A minibinder against a bacterial ferredoxin

The binder covers a stretch of ferredoxin surface made of short helices and loops, where exposed nonpolar side chains lie among charged ones. The target is a bacterial iron-sulfur protein, and the 72-residue binder meets it mainly with its first and third helices and its N-terminal loop.

Target sequence: MKLAAREELCSGCRACELVCSMKNFSQPNPKRSAVRVAGAFPAPGRFSIVYCDQCGVCAEVCPVEAIRKVDGHYEIDADLCTGCMVCVDECPHGAMFSHPDDDVPFKCVACGECVAYCPRQALVDEDGEVAWAGVEAKKRAV

Starting binder: GGHRYIESDKERKKMADVLQFYILIIEKKYGNMSEEFKKYFNFKEYKKMLKKDGISKDSISLLEEWFKYNFQ

Folding the sequences together gives this model.
Amino acid sequence: MKLAAREELCSGCRACELVCSMKNFSQPNPKRSAVRVAGAFPAPGRFSIVYCDQCGVCAEVCPVEAIRKVDGHYEIDADLCTGCMVCVDECPHGAMFSHPDDDVPFKCVACGECVAYCPRQALVDEDGEVAWAGVEAKKRAV
Amino acid sequence: GGHRYIESDKERKKMADVLQFYILIIEKKYGNMSEEFKKYFNFKEYKKMLKKDGISKDSISLLEEWFKYNFQ
Repeated sequence: MKLAAREELCSGCRACELVCSMKNFSQPNPKRSAVRVAGAFPAPGRFSIVYCDQCGVCAEVCPVEAIRKVDGHYEIDADLCTGCMVCVDECPHGAMFSHPDDDVPFKCVACGECVAYCPRQALVDEDGEVAWAGVEAKKRAV
Repeated sequence: GGHRYIESDKERKKMADVLQFYILIIEKKYGNMSEEFKKYFNFKEYKKMLKKDGISKDSISLLEEWFKYNFQ
């Protein structure tokens, strides 16, 4: 799964933030989402999407090598992580996050939920592996 | 955020399915309404669909918190 964004298609609904945080933290909480949507001022109706492209800069800067490539994406090993947050500061996309209740940062793990459930298909899997759930939703919209 | 969690993976998926379904209905009826999206999104309708699909009161309460955060 290789995440990419088509920001011109985004409606700003933030469904991607809900499904990401629900999948990965069991909470419908935008502060635990590894994908984020913001308005692109001064362009009304335009949105920017912050997402991880799995570039691996976080793995390069980690002083304890706690971030490793697994199945084509990068994951944080919580047992090795010291909580220094260097990877948060150094992410070139701003797509590495911390939460005040957690000692370990979090990032996108390429799960594909945001791609599957984006109503506008503004988030895509360039590998074509994630099925868009909207096929079933359109059948129900009769 | 609190420490309340959606404890059922089945409910989690169904909440996501129903959300996408409702948003697609809105877009089919009103077109691409990016600046107007929150004008047409009615949490009461989303809640009604979730109740019909058997989603628990606790999980719906968590989604009400999400709605208030996103649409205030």

Every structure and effect described here is a computational prediction, judged at the interface and not measured.

The first candidate carries S34Y, and is predicted to bind about as well as the start. The binder's loop residue Ser34 rests against target Gly45, whereas tyrosine hydrogen-bonds to target Arg120. Meanwhile binder Leu24 loses target Pro119 and Trp132, so gains and losses may cancel. The starting design stays.

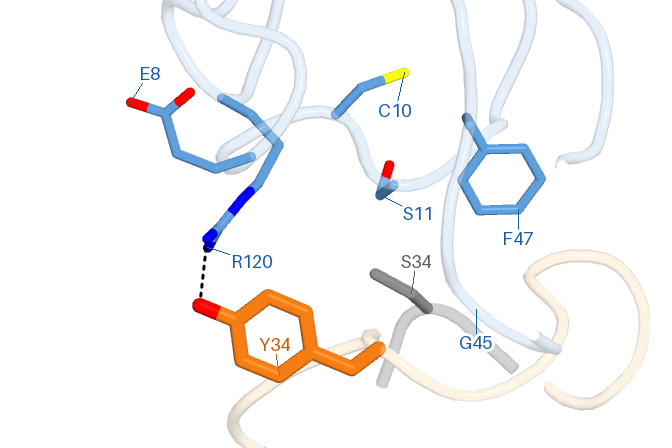
S34Y near target Gly45 and Arg120, with the old side chain gray, the new one orange and target residues blue. Dashes in these pictures mark polar contacts in a single prediction; a bond that most other predictions lack is treated as absent in the text.

With G1L+Y69I, predicted affinity falls sharply. Binder Gly1 has no steady contact and Tyr69 only grazes target Pro30, so the contacts do not explain why the variant cannot be placed reliably. It is dropped.

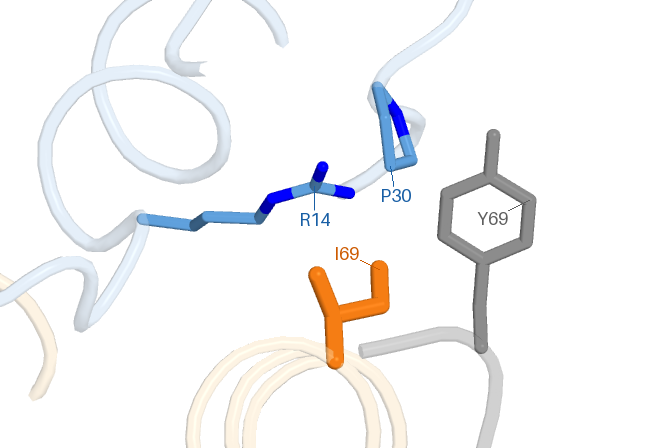
Y69I overlaid on the earlier pose, near target Arg14 and Pro30.

Y5R greatly improves predicted affinity. In the N-terminal loop, binder Tyr5 lies against target Ser26 and Gln27; arginine keeps only Ser26, while binder Leu24 picks up target Lys138. These small shifts do not account for so large a gain. This becomes the best design so far.

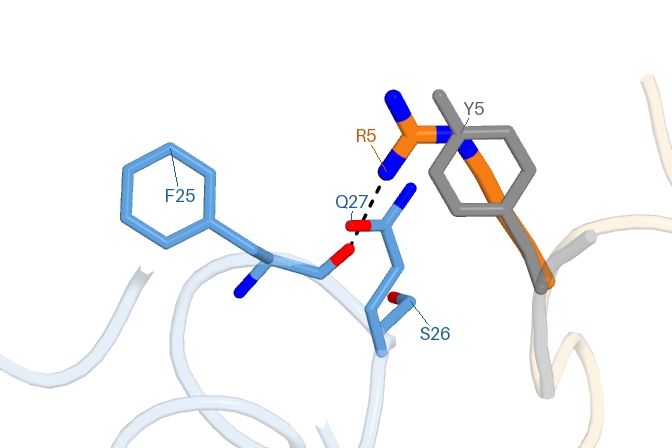
Y5R beside target Phe25, Ser26 and Gln27.

Under L24F+W66F, the modelled interface becomes much weaker. Binder Leu24, on the first helix, sits against target Pro119, Ala137 and Lys138. Trp66, on the third, touches target Leu18 and Pro28 and hydrogen-bonds to the backbone of Arg14. Phenylalanine is bulkier than leucine and lacks tryptophan's hydrogen-bond donor, so either change could matter. No dependable pose emerges, and neither is kept.

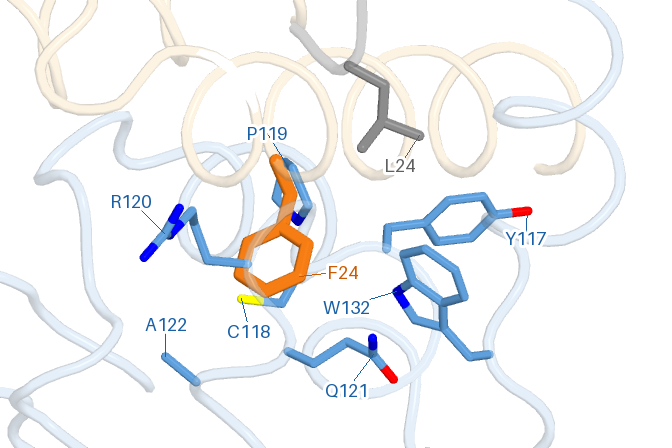
L24F overlaid on the earlier pose, near target Pro119 and Trp132.

Binding after Q20M+N70V is predicted to be stronger. Binder Gln20 hydrogen-bonds to the target backbone at Ala116, Tyr117 and Gly134. Methionine gives up those bonds but extends its packing across target Tyr117, Pro119, Trp132, Ala133, Gly134 and Ala137. Likewise, replacing binder Asn70 with valine trades a bond to the backbone of target Cys13 for contact with Pro30, while keeping Arg14. Nonpolar packing seems to repay the lost bonds, though the credit cannot be divided. Both substitutions are carried forward.

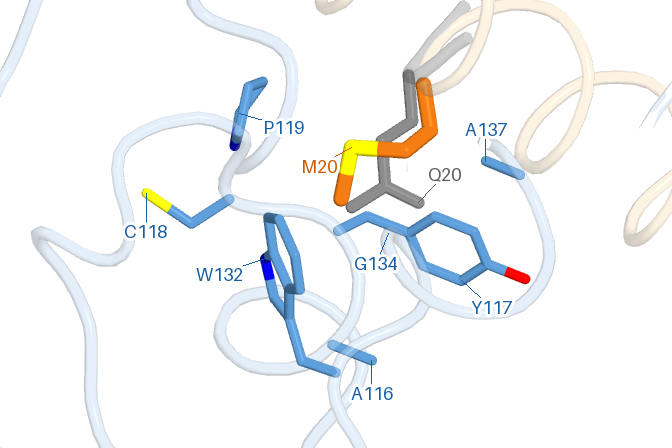
Q20M among target Tyr117, Pro119, Trp132 and Ala137.

The computed effect of I23A+F37S is strongly unfavorable. Binder Ile23 and Phe37 both cover target Cys13, and Ile23 also meets Pro119. Shrinking both probably strips away that hydrophobic cover. The candidate has no reliable placement and is set aside.

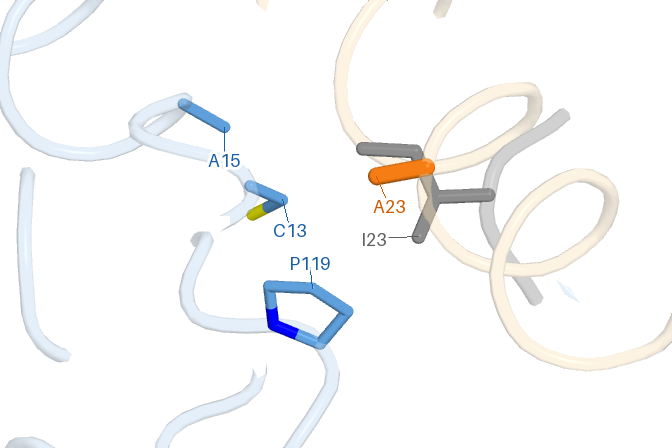
I23A near target Cys13, Ala15 and Pro119.

With S34Y+W66F in place, the binder is predicted to bind far worse, and its position becomes uncertain. Binder Ser34 only skims the target, while Trp66 now lies against target Glu17, Leu18, Pro28, Asn29 and Pro30. S34Y alone was neutral earlier, which casts suspicion on W66F, but the background has since changed and the combination could be responsible. Neither is adopted.

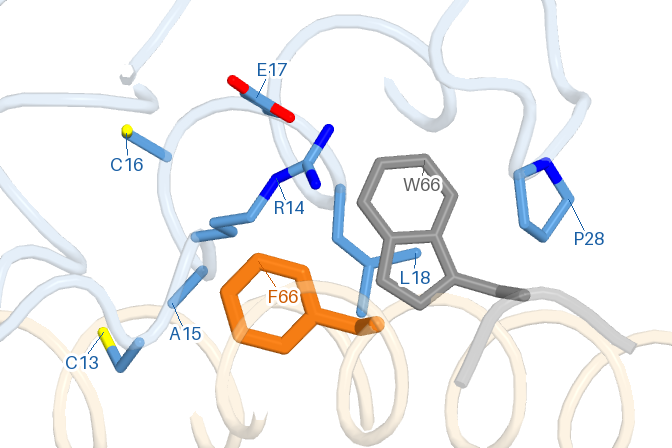
W66F overlaid on the earlier pose, near target Glu17, Leu18 and Pro28.

Given D17W, affinity is expected to drop steeply. Binder Asp17, on the first helix, touches and hydrogen-bonds to target Tyr117. Tryptophan cannot accept that bond as a carboxylate does, and may be too large here. With no trustworthy pose for the variant, aspartate stays.

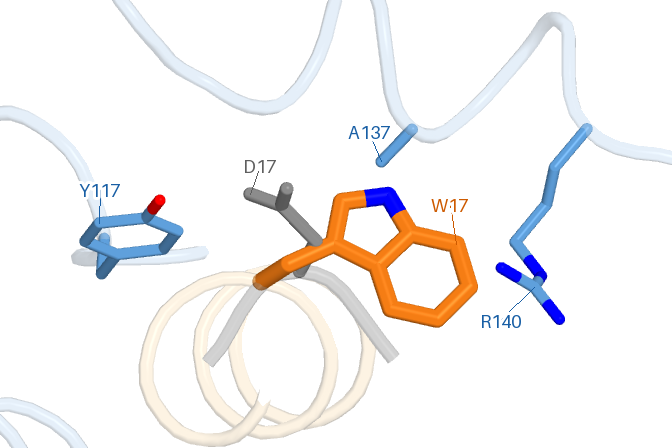
D17W overlaid on the earlier pose, near target Tyr117, Ala137 and Arg140.

A16L+E27M worsens predicted affinity. Where binder Ala16 meets only target Tyr117, leucine also reaches Leu18 and Val19. Methionine in place of binder Glu27 keeps target Arg120 and adds Pro119. However, binder Asp17 loses its packing on target Tyr117, and binder Leu19 loses target Ala15. The added bulk may displace the helix, or the acid near Arg120 may be missed. The pair is discarded.

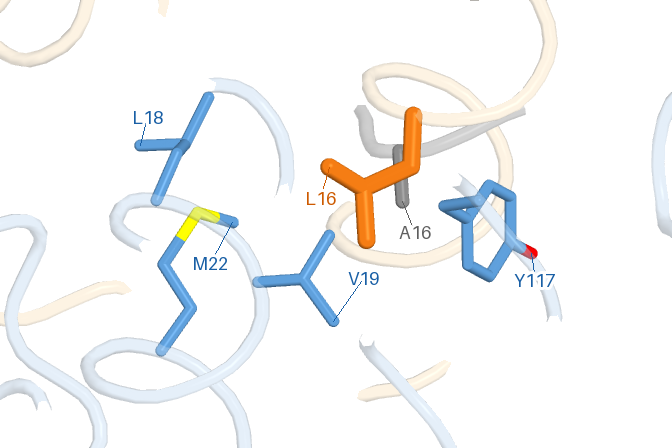
A16L beside target Leu18, Val19 and Tyr117.

Under S34R+Y69F, the interface is expected to weaken greatly. Binder Ser34 has only glancing contacts, and Tyr69 rests on target Pro30. The changes add a long, positive side chain and remove a hydroxyl, but without a credible pose the cause stays open. Neither is retained.

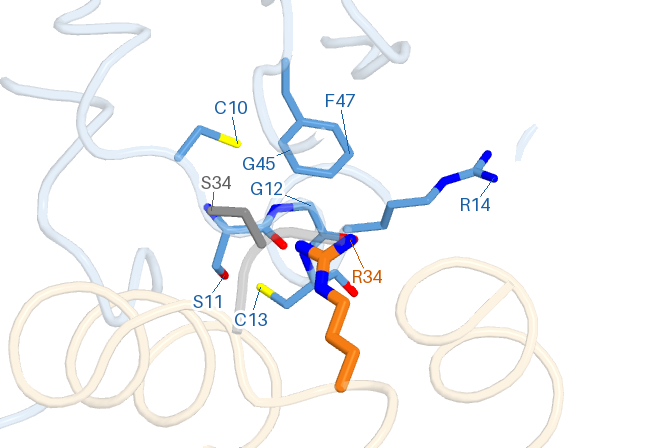
S34R overlaid on the earlier pose, near target Ser11, Gly45 and Phe47.

Predicted binding after K13S+L19I is much weaker, again with no settled pose. Binder Lys13 just brushes target Tyr117, while Leu19 contacts target Ala15. Serine and the beta-branched isoleucine both favor helices less than the residues they replace, so the first helix itself may suffer. The best design so far is unchanged.

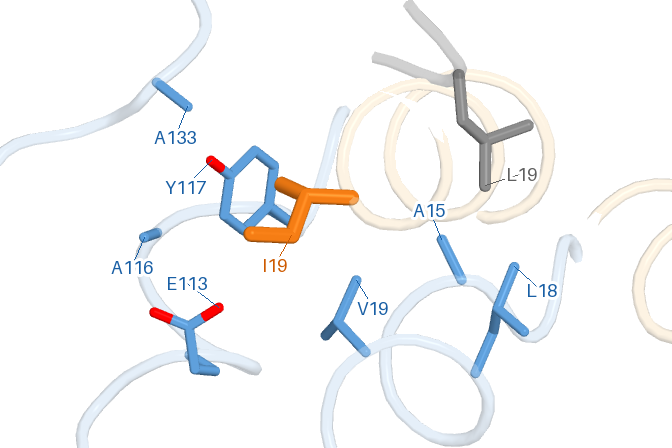
L19I overlaid on the earlier pose, near target Ala15, Leu18 and Tyr117.

R5E+F37S has a strongly unfavorable predicted effect. In the best design so far, binder Arg5 hydrogen-bonds to the backbone of target Phe25. Glutamate cannot donate such a bond and merely touches target Ser26. Serine at binder position 37 loses phenylalanine's contact with target Cys13. Either loss could be costly, and the candidate is dropped.

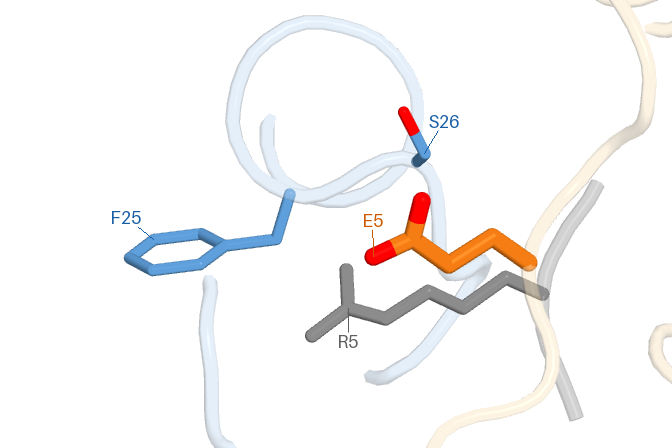
R5E beside target Phe25 and Ser26.

With S34W+F37I, the binder is predicted to bind worse. Unlike serine, binder Trp34 forms a backbone hydrogen bond with target Ser11 and lies against Gly12, Cys13 and Phe47. But binder Ile37 scarcely reaches target Cys13, Trp66 loses target Glu17 and Asn29, and Phe67 loses target Leu18. The new loop contacts apparently do not offset these losses, so the pair is left behind.

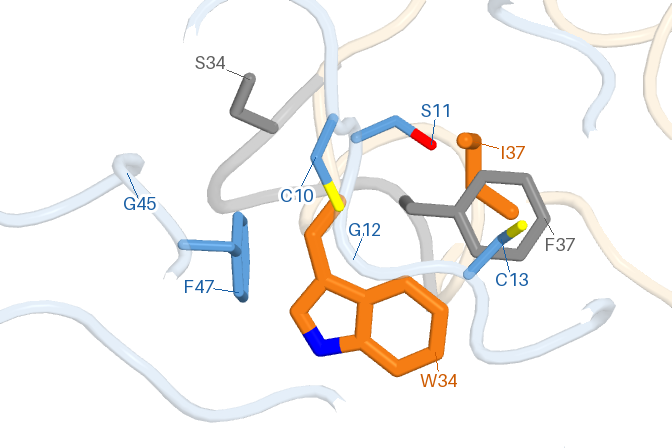
S34W+F37I near target Ser11, Gly12, Cys13 and Phe47.

Given D17S, affinity is expected to decrease. The short serine hardly reaches target Tyr117, so aspartate's hydrogen bond disappears, and binder Met20 loses target Ala137. Since both a larger and a smaller replacement fare worse, aspartate's reach and bonding likely matter. It stays.

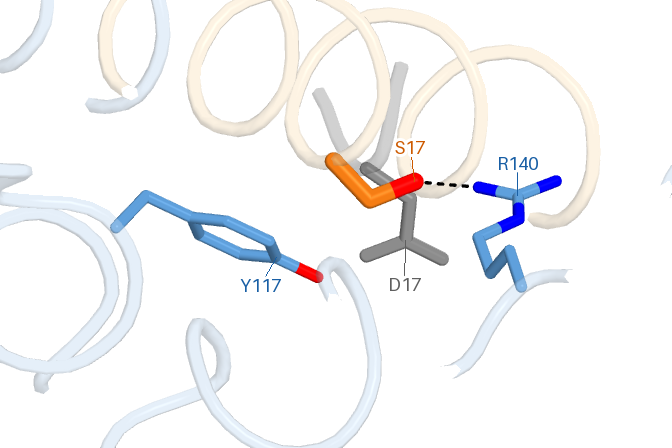
D17S near target Tyr117 and Arg140.

I6V+W66F improves predicted affinity. Like isoleucine, binder Val6 bonds backbone to backbone with target Ser26 and touches Pro28, though it loses Met22. Binder Phe66 keeps all of tryptophan's partners, while binder Leu63 gains target Pro28 and Tyr69 gains target Lys31. Smaller side chains may let the third helix settle, but neither substitution is tested alone. W66F appeared in two much poorer candidates, a reminder that a pair's outcome need not describe each member. This is now the best design so far.

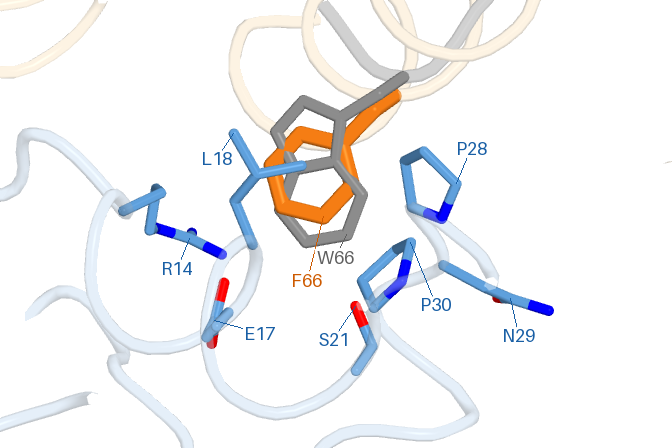
W66F among target Glu17, Leu18, Pro28, Asn29 and Pro30.

Under M15V+F37Y, the modelled interface becomes weaker. Valine at binder position 15 still touches target Met22, as methionine does. Tyrosine at 37 keeps target Cys13 but loses Ser11, and binder Val6 loses target Pro28. A poorer helix former or an awkward hydroxyl could be responsible, and neither change is kept.

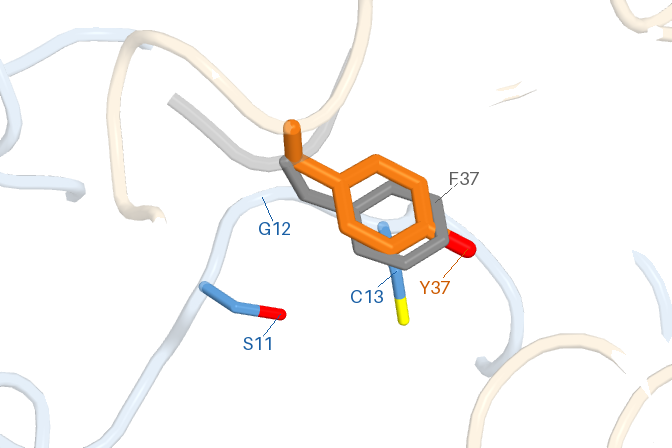
F37Y beside target Ser11, Gly12 and Cys13.

The overall best design carries Y5R+I6V+Q20M+W66F+N70V. It is predicted to bind far better than the start, with a confidently modelled interface.

Final binder: GGHRRVESDKERKKMADVLMFYILIIEKKYGNMSEEFKKYFNFKEYKKMLKKDGISKDSISLLEEFFKYVFQ

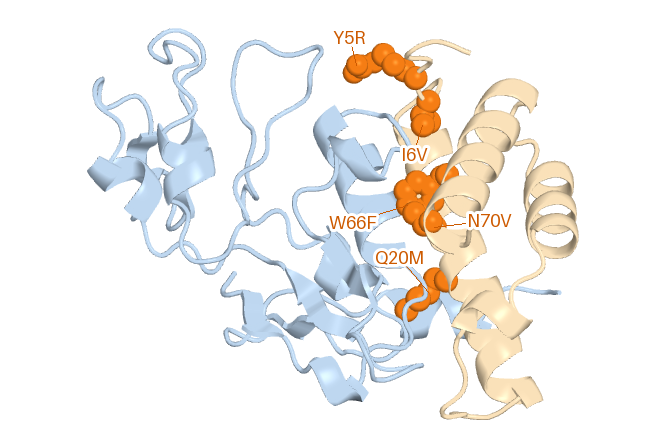
The final complex, with the target pale blue, the binder pale orange and side chains that differ from the start as orange spheres.

The predictions favor a largely nonpolar binding face held by well-placed polar contacts. In the binder's N-terminal loop, they favor arginine at 5, the clearest single gain, and a small hydrophobic residue at 6, whose backbone pairs with target Ser26. On the first helix, they favor aspartate at 17 for target Tyr117, and flexible, nonpolar Met20 with Leu24 for the patch around target Trp132. Binder Ile23 and Phe37 cover target Cys13, while Phe66 and Val70 lie on the surface around target Pro30. The final model also has salt bridges from binder Arg12, Glu27 and Asp53 to target Glu113, Arg120 and Arg140, respectively, though none is tested alone.

The predictions argue against tryptophan or serine at binder position 17. More tentatively, since the evidence comes from pairs, they disfavor an acid at 5, extra bulk at 16 or 24, beta-branching at 15 or 19, shrinking Ile23 and replacing Phe37. No candidate with a larger residue at 34 comes out ahead.